# Shaping a nanobody against a Microbacteriaceae glycosyltransferase

How can a binder cover oily side chains while also satisfying nearby charges and backbone hydrogen-bonding groups? That is the problem posed by this site on a glycosyltransferase family 2 protein from Microbacteriaceae, where largely hydrophobic strands meet helices bearing both charged and nonpolar residues.

Target sequence, possibly a single domain: MSDPLLSVVIPVHDAAPWIGELLDSVLDQDVEAMEVLVVDDRSSDETAGIIASFRARDPRVQHLRSDAPGGAAARNTGATAARG

Starting nanobody: QVQLQESGGGLVQPGGSLRLSCAASGFTSSIYLMGWFRQAPGKEREFVAASLRSSGRTNYADSVKGRFTISTDNAKNTVYLQMNSLNSGDTAVYYCAARAFEIRGRIIIFGDEYWGQGTQVTVSS

Computed backbone of the complex, before any changes:
Amino acid sequence: MSDPLLSVVIPVHDAAPWIGELLDSVLDQDVEAMEVLVVDDRSSDETAGIIASFRARDPRVQHLRSDAPGGAAARNTGATAARG
Amino acid sequence: QVQLQESGGGLVQPGGSLRLSCAASGFTSSIYLMGWFRQAPGKEREFVAASLRSSGRTNYADSVKGRFTISTDNAKNTVYLQMNSLNSGDTAVYYCAARAFEIRGRIIIFGDEYWGQGTQVTVSS
């Protein structure tokens, strides 16, 4: 995919309770040229599995690992990786 | 800027009930998640409950399931926590929290956090 019109950065840590609903909401925004960067801060619950299921169904979803612990680091990792 | 104001805390007997409120102000259209955390003396802050704005889906800590109910009034940008069957283990300062997204050009970044000042809940005989 060439450069997207929109980059969405979503930092997560043990986000199994809500990440699926959030991803559904974001992906339903009718923006074809979008990338969704889910930045994982050391999740130990079902978060990675849920993200993998979305990646299998929608090529706009990416799963990144945070550079360092904490929400600010995860946001920075995603912002640096964003191409939008 | 987003500001969060809790109310409804106080002293209650075991088995009693309280209802906490948290009003968000400062133009809140970017909030996607609101919830409650608590911190008892000598303990780390712990998650209590949260509500996802887009779907209304709620999640609870195991220690409060069945006793606490989170709800929202989106017209007032307010989240509530109904606390029933309170016991001494529920004594804590309760904090309202919100997560918002921000826009930097063509990048939308989730996870910006806001916290209220806290409201004391004390369960004692």

All structures and outcomes here are inferred from computer predictions of the interface, not measured. Numbering is sequential along each chain, and residues belong to the binder unless assigned to the target. Each variant is built on, and compared with, the best design so far.

1. What do L52F, I107R and D112E do to the starting design? Prediction: they are advantageous, and all carry forward. In CDR2, Phe52 keeps leucine's contact with target Glu21 and adds target Trp18 and Leu22, plausible partners for an aromatic ring. In CDR3, Arg107 trades packing against target Ser7 for hydrogen bonds to the target backbone at Ala79 and Gly84. These gains may outweigh position 112's lost salt bridge to target Arg75.

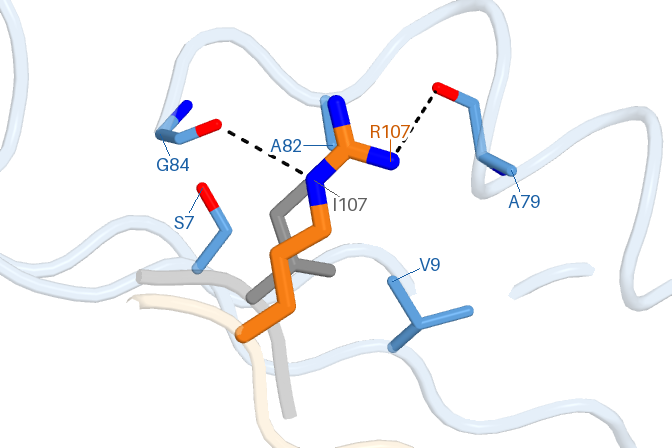
I107R, with the old side chain gray, the new one orange, and target Ser7, Val9, Ala79, Ala82 and Gly84 blue. The close-ups each come from a single predicted structure, whose polar contacts are dashed; a bond that most other predictions lack is treated as absent in the text.

2. How do Y32V, F52N and R107Q fare? Prediction: the variant underperforms in silico. Position 32 in CDR1 lets go of target Leu22, and Asn52 replaces aromatic packing with a hydrogen bond to target Ser25. Gln107 still bonds to target Ala79 but not Gly84. Reduced hydrophobic cover may contribute.

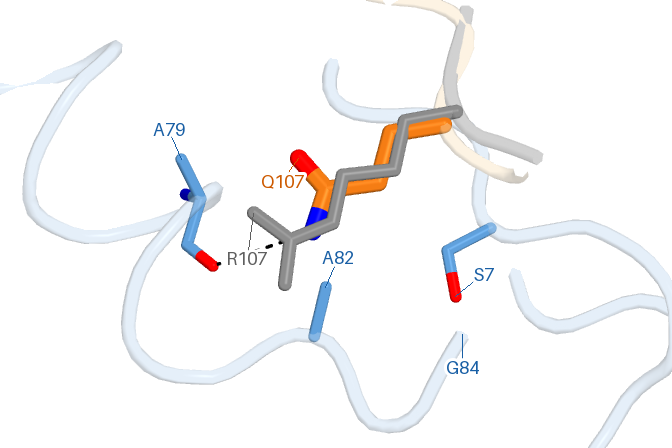
R107Q beside target Ala79, Ala82 and Gly84.

3. What follows from Y32N, S55P and R106I? Prediction: computed affinity is much lower. Asn32 leaves target Leu22, and Pro55 lacks the hydroxyl that bonded to target Glu21. Ile106 preserves backbone pairing with target Ser7 but loses arginine's hydrogen bonds to the target backbone at Pro4 and Leu5.

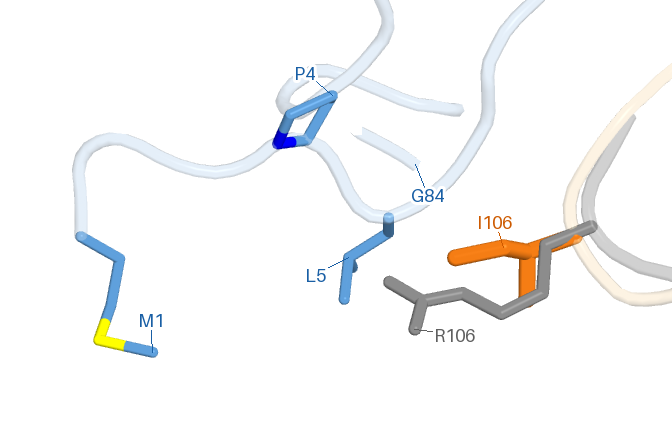
R106I near target Pro4, Leu5 and Gly84.

4. What about R106T, I108V and F110H in CDR3? Prediction: they are harmful. The pose shifts, Thr106 disengages, and backbone pairing from these positions to target Ser7 and Val9 disappears. Phe110 lay against target Val8, Ile10, Leu22 and Val26, whereas the more polar histidine meets target Val9 and Arg75.

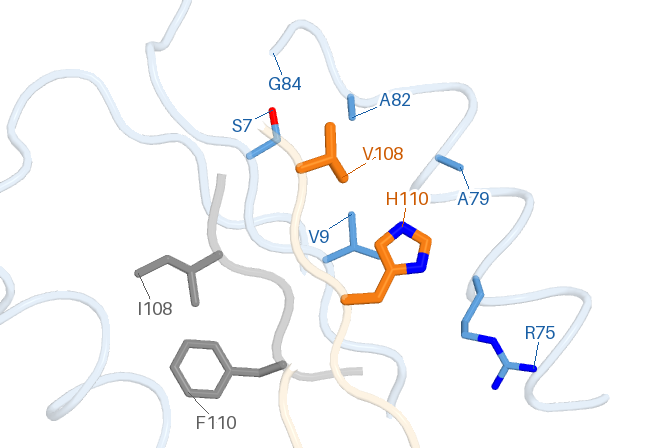
F110H and I108V by target Ser7, Val9 and Arg75, with the old binder overlaid on the new pose.

5. How do S54R, G105T and G111I compare? Prediction: this variant outperforms in silico and becomes the best design so far. Position 54, previously unengaged, forms a salt bridge with target Asp28, while 105 still has no lasting partner. Where glycine offered little, Ile111 nestles against target Val8, Ile10 and Leu22 and pairs with the backbone of target Val9. CDR3 appears to slide by one residue, with Ile111 taking Phe110's role and Arg107 replacing Arg106 opposite target Ser7.

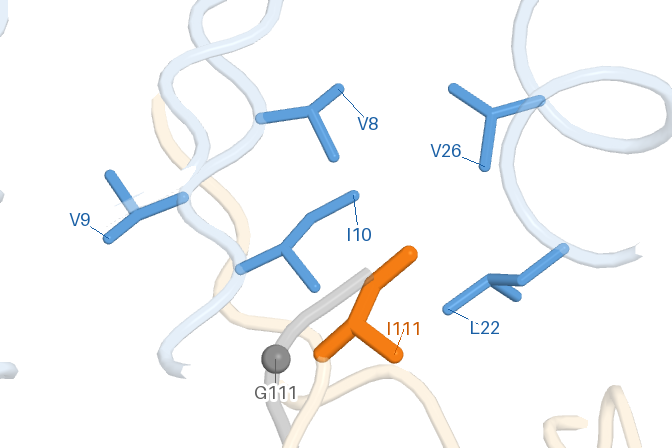
G111I by target Val8, Ile10 and Leu22, with the old binder overlaid on the new pose.

6. What happens with N59I, I108N and I109W? Prediction: they are severely damaging. The binder cannot be placed reliably, so its new contacts are unknown. Previously, Asn59 bonded to the backbone of target Pro17, Ile108 touched target Ala82, and Ile109 paired with target Ser7 and Val9. Tryptophan may be too bulky for that pairing.

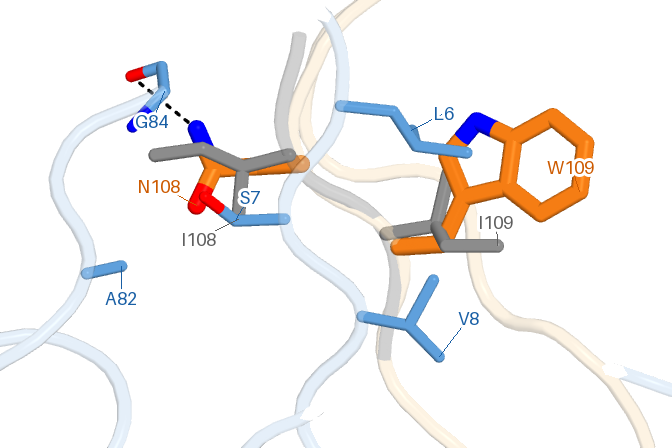
I109W and I108N near target Leu6, Val8 and Ala82.

7. What is the effect of Y32D, N59Q and E112Q? Prediction: expected affinity falls sharply. Asp32 still reaches target Leu22 and Ser25 but loses tyrosine's contacts with target Val26 and Gln29. Gln59 forfeits the hydrogen bond to target Pro17. Neutral Gln112 cannot keep the salt bridge that Glu112 now makes with target Arg75.

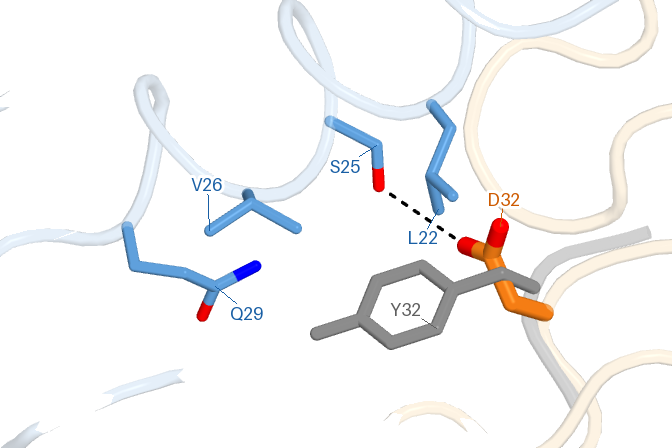
Y32D among target Leu22, Ser25, Val26 and Gln29.

8. Where do R54S, I111N and E112I lead? Prediction: the variant underperforms badly in silico. The pose shifts, and positions 54 and 112 lose their salt bridges to target Asp28 and Arg75. Asn111 moves to target Pro11 and Arg75, perhaps because an amide is ill suited to isoleucine's oily seat.

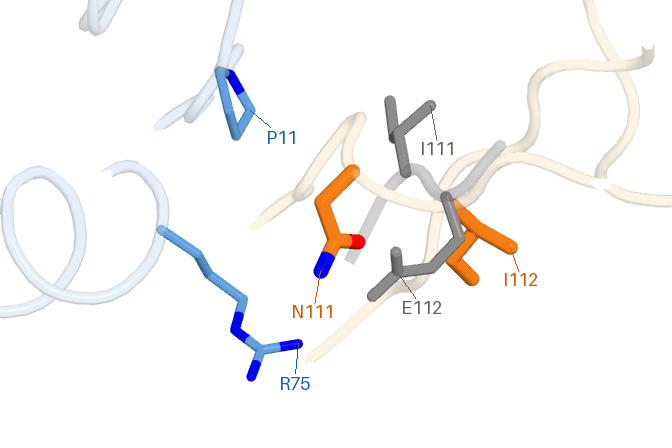
I111N and E112I by target Pro11 and Arg75, with the old binder overlaid on the new pose.

9. How do Y32I, F52W and S55G perform? Prediction: together they are very harmful. Trp52 adds contact with target Leu22 and a hydrogen bond to target Glu21. However, Gly55 loses serine's bond to that glutamate, and of tyrosine's partners Ile32 retains only target Leu22. The losses may outweigh the larger ring's gains.

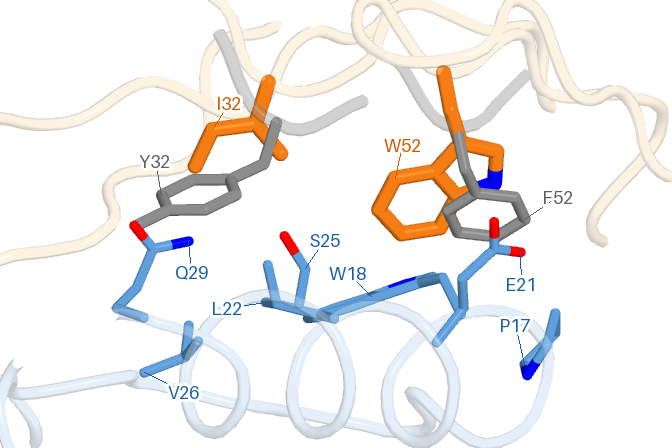
F52W and Y32I beside target Trp18, Glu21 and Leu22.

10. What do E102W, R106M and R107I bring? Prediction: modelled affinity is far lower. No dependable pose emerges to explain why. Arg106 had no regular partner, but Glu102 formed a salt bridge with target Arg75, and Arg107 rested against target Leu5 and Gly84.

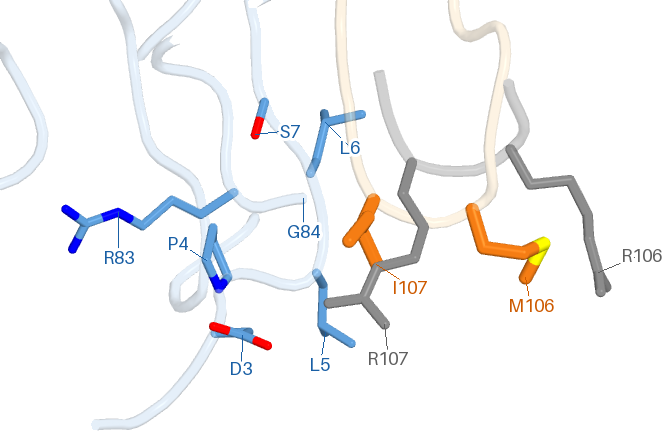
R107I and R106M near target Leu5, Ser7 and Gly84, with the variant overlaid on the earlier pose.

11. What comes of S55N, R107E and E112K? Prediction: the combination is highly damaging. Its placement is uncertain, as is the fate of position 55's bond to target Glu21. The charge reversals are plausible causes, since Lys112 would face positive target Arg75 if the earlier pose held.

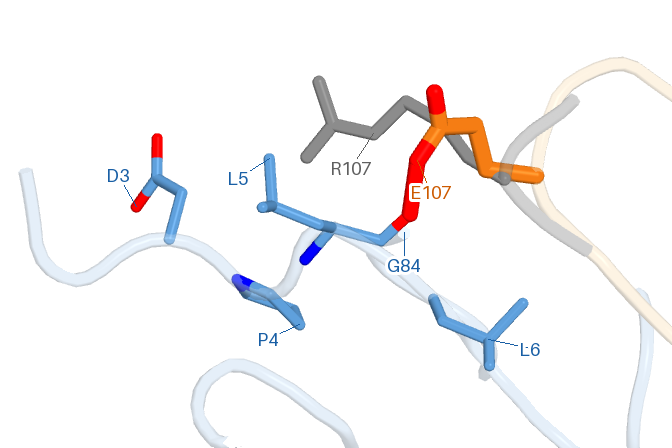
R107E near target Asp3, Leu5 and Gly84.

12. How does the design respond to N59Y, I109V and I111L? Prediction: it underperforms by a wide margin in silico. Tyr59 touches target Pro17 without asparagine's hydrogen bond. Backbone pairing survives, but Val109 loses target Val8, and Leu111 loses target Val8 and Leu22. Side-chain shape may therefore matter as well as hydrophobicity.

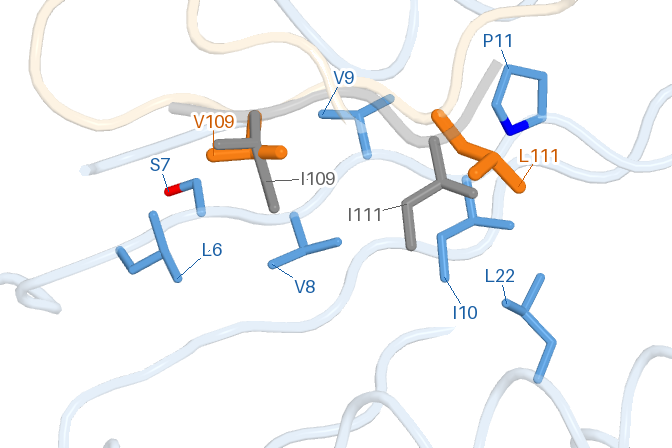
I111L and I109V along target Leu6, Val8, Ile10 and Leu22.

13. What if I111L comes with L33F and R107K? Prediction: this set is strongly harmful. Phe33 keeps leucine's contact with target Trp18, but Lys107 and Leu111 only graze the target, losing their backbone bonds to its Ser7 and Val9. Both variants containing Leu111 fare poorly, though neither isolates it.

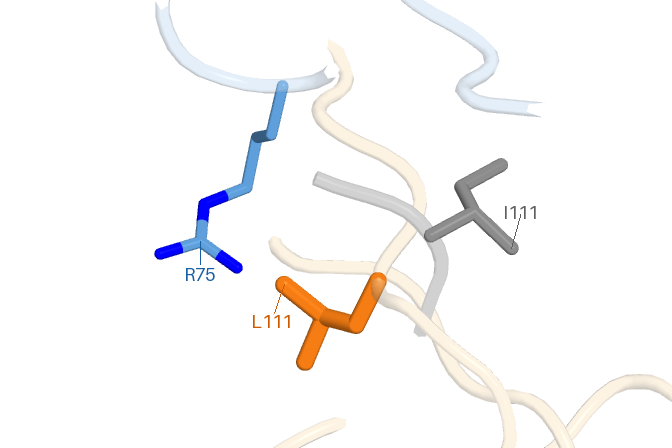
I111L by target Arg75, with the old binder overlaid on the new pose.

14. What results from R99N, R107I and I111D? Prediction: computed affinity drops steeply. The pose is too uncertain to read. Arg99 had touched target Trp18 and bonded to target Pro11, while Arg107 and Ile111 paired with the target strand. Burying a charge in Ile111's place would probably be costly.

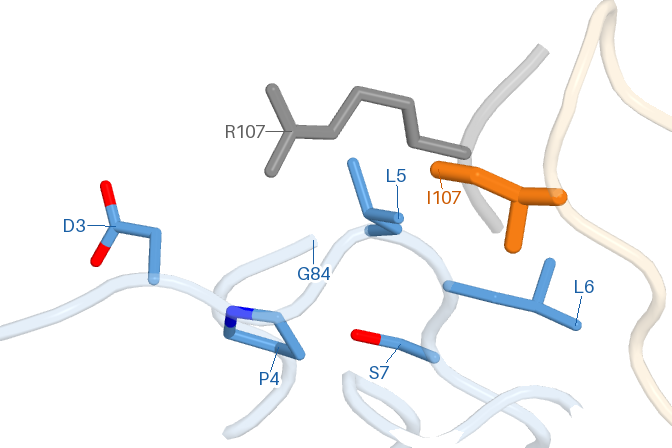
R107I near target Leu5, Ser7 and Gly84, with the variant overlaid on the earlier pose.

15. How do Y32L, F52I and N59G affect the design? Prediction: they are very damaging. Leu32 holds only target Leu22, Ile52 loses target Trp18, and Gly59 no longer bonds to target Pro17. The smaller side chains seem unable to cover as much of the target helix.

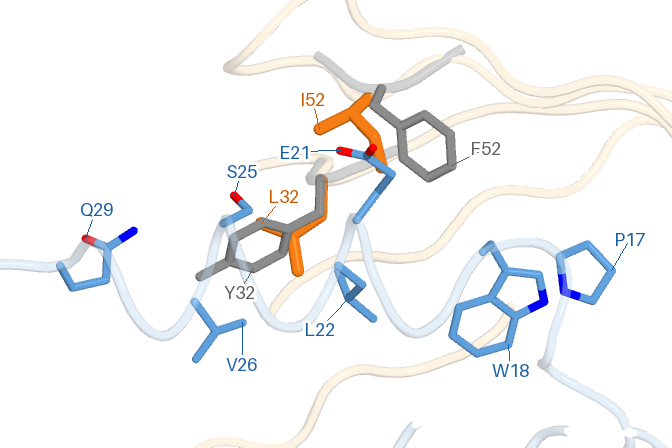
Y32L and F52I beside target Trp18, Glu21, Leu22 and Val26.

16. What do R99M, R104W and I111D yield? Prediction: expected affinity is much lower. Met99 keeps target Trp18 but loses the bond to target Pro11, and Trp104 removes a positive charge near target Arg75. In a shifted pose, Asp111 forms a salt bridge with that arginine, apparently a poor exchange for isoleucine's packing and backbone pairing.

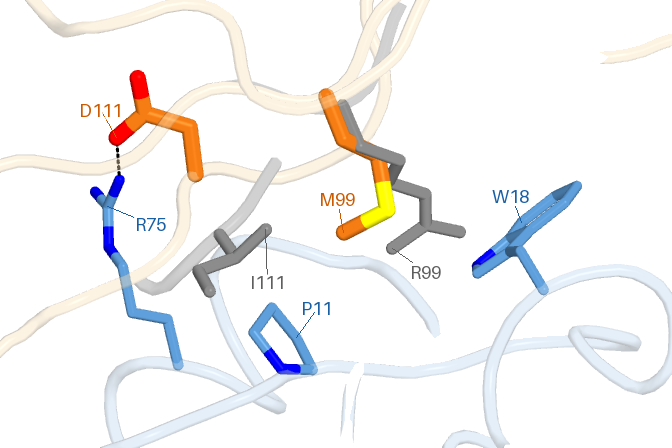
I111D and R99M by target Pro11, Trp18 and Arg75, with the old binder overlaid on the new pose.

17. How do E102Y, I108S and F110L turn out? Prediction: the variant greatly underperforms in silico. Tyr102 gives up the salt bridge to target Arg75, and small, polar Ser108 loses target Ala82. Leu110 stays against target Val9 and Arg75 while exchanging target Ala79 for Pro11. Any of these changes could contribute.

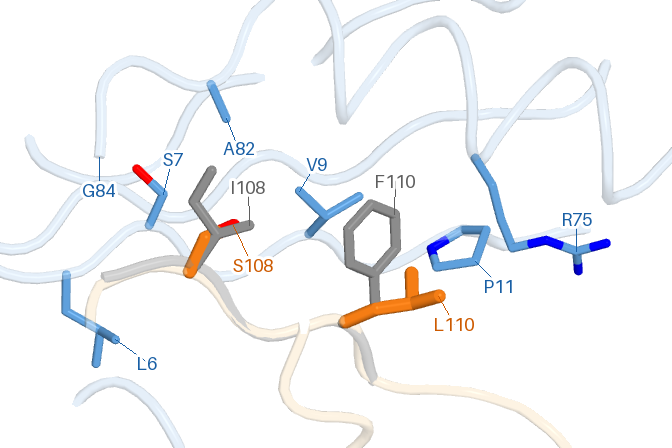
F110L and I108S near target Val9, Arg75 and Ala82.

18. What is the outcome of R54S, R107E and I109L? Prediction: they are severely harmful. Ser54 loses the salt bridge to target Asp28, Glu107 loses target Leu5, and Leu109 lacks isoleucine's packing against target Leu6 and Val8. The backbone bonds persist, suggesting that strand pairing alone is insufficient.

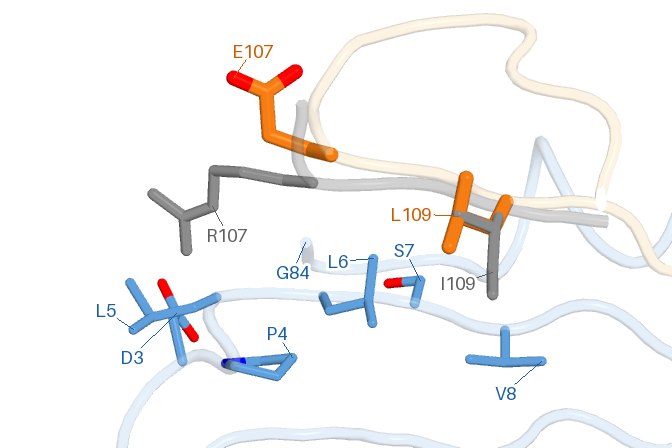
I109L and R107E along target Leu5, Leu6, Ser7 and Val8.

19. What happens with L33A, R99L and E113I? Prediction: they are helpful, and all are kept. Ala33 releases target Trp18, but Ile113 now lies against that ring, where glutamate had no stable contact. Leu99 also touches it, and trades arginine's bond to target Pro11 for contact with target Leu22. Replacing charges with hydrocarbon plausibly suits this patch, even though framework Glu44 now approaches the like-charged target Asp14.

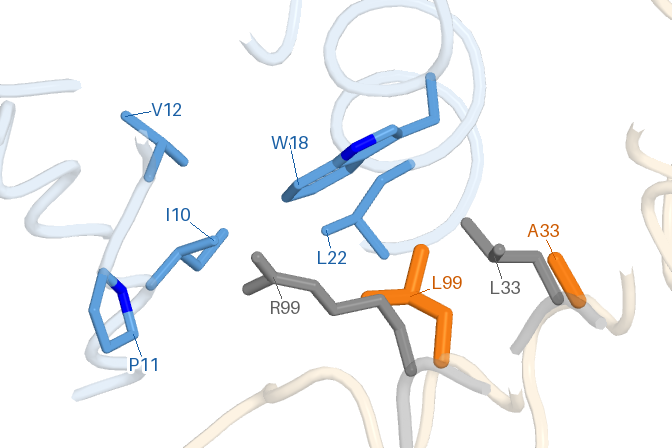
R99L and L33A around target Pro11, Trp18 and Leu22.

Variant 19 is the best design overall, combining the changes from variants 1, 5 and 19. It far outperforms the starting nanobody in silico, and its interface is predicted with confidence.

Final nanobody: QVQLQESGGGLVQPGGSLRLSCAASGFTSSIYAMGWFRQAPGKEREFVAASFRRSGRTNYADSVKGRFTISTDNAKNTVYLQMNSLNSGDTAVYYCAALAFEIRTRRIIFIEIYWGQGTQVTVSS

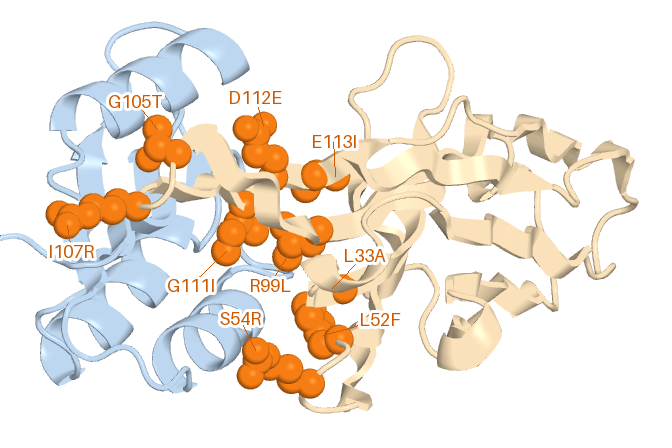
The final complex, with the target pale blue, the binder pale orange, and side chains that differ from the start as orange spheres.

What does this target want from a binder? Because the changes came in groups, individual preferences are inferences. The predictions favor a CDR3 that pairs with the target backbone at Ser7 and Val9 through Arg107, Ile109 and Ile111. Isoleucine's shape appears to suit 109 and 111, which together cover target Leu6, Val8, Ile10 and Leu22. Ile108 and Phe110 add packing alongside, an acidic residue at 112 complements target Arg75, and aliphatic residues at 99 and 113 cover target Trp18.

Around the target helix, the predictions favor aromatic Tyr32 and Phe52 with polar support: Ser55 and Arg57 engage target Glu21, and Asn59 bonds to the backbone of target Pro17. They disfavor combinations that shrink those aromatics, put polar residues at 111, replace Arg107 or remove the negative charge at 102 or 112. Even conservative replacements of Ile109 or Ile111 appear only in variants with much lower predicted affinity.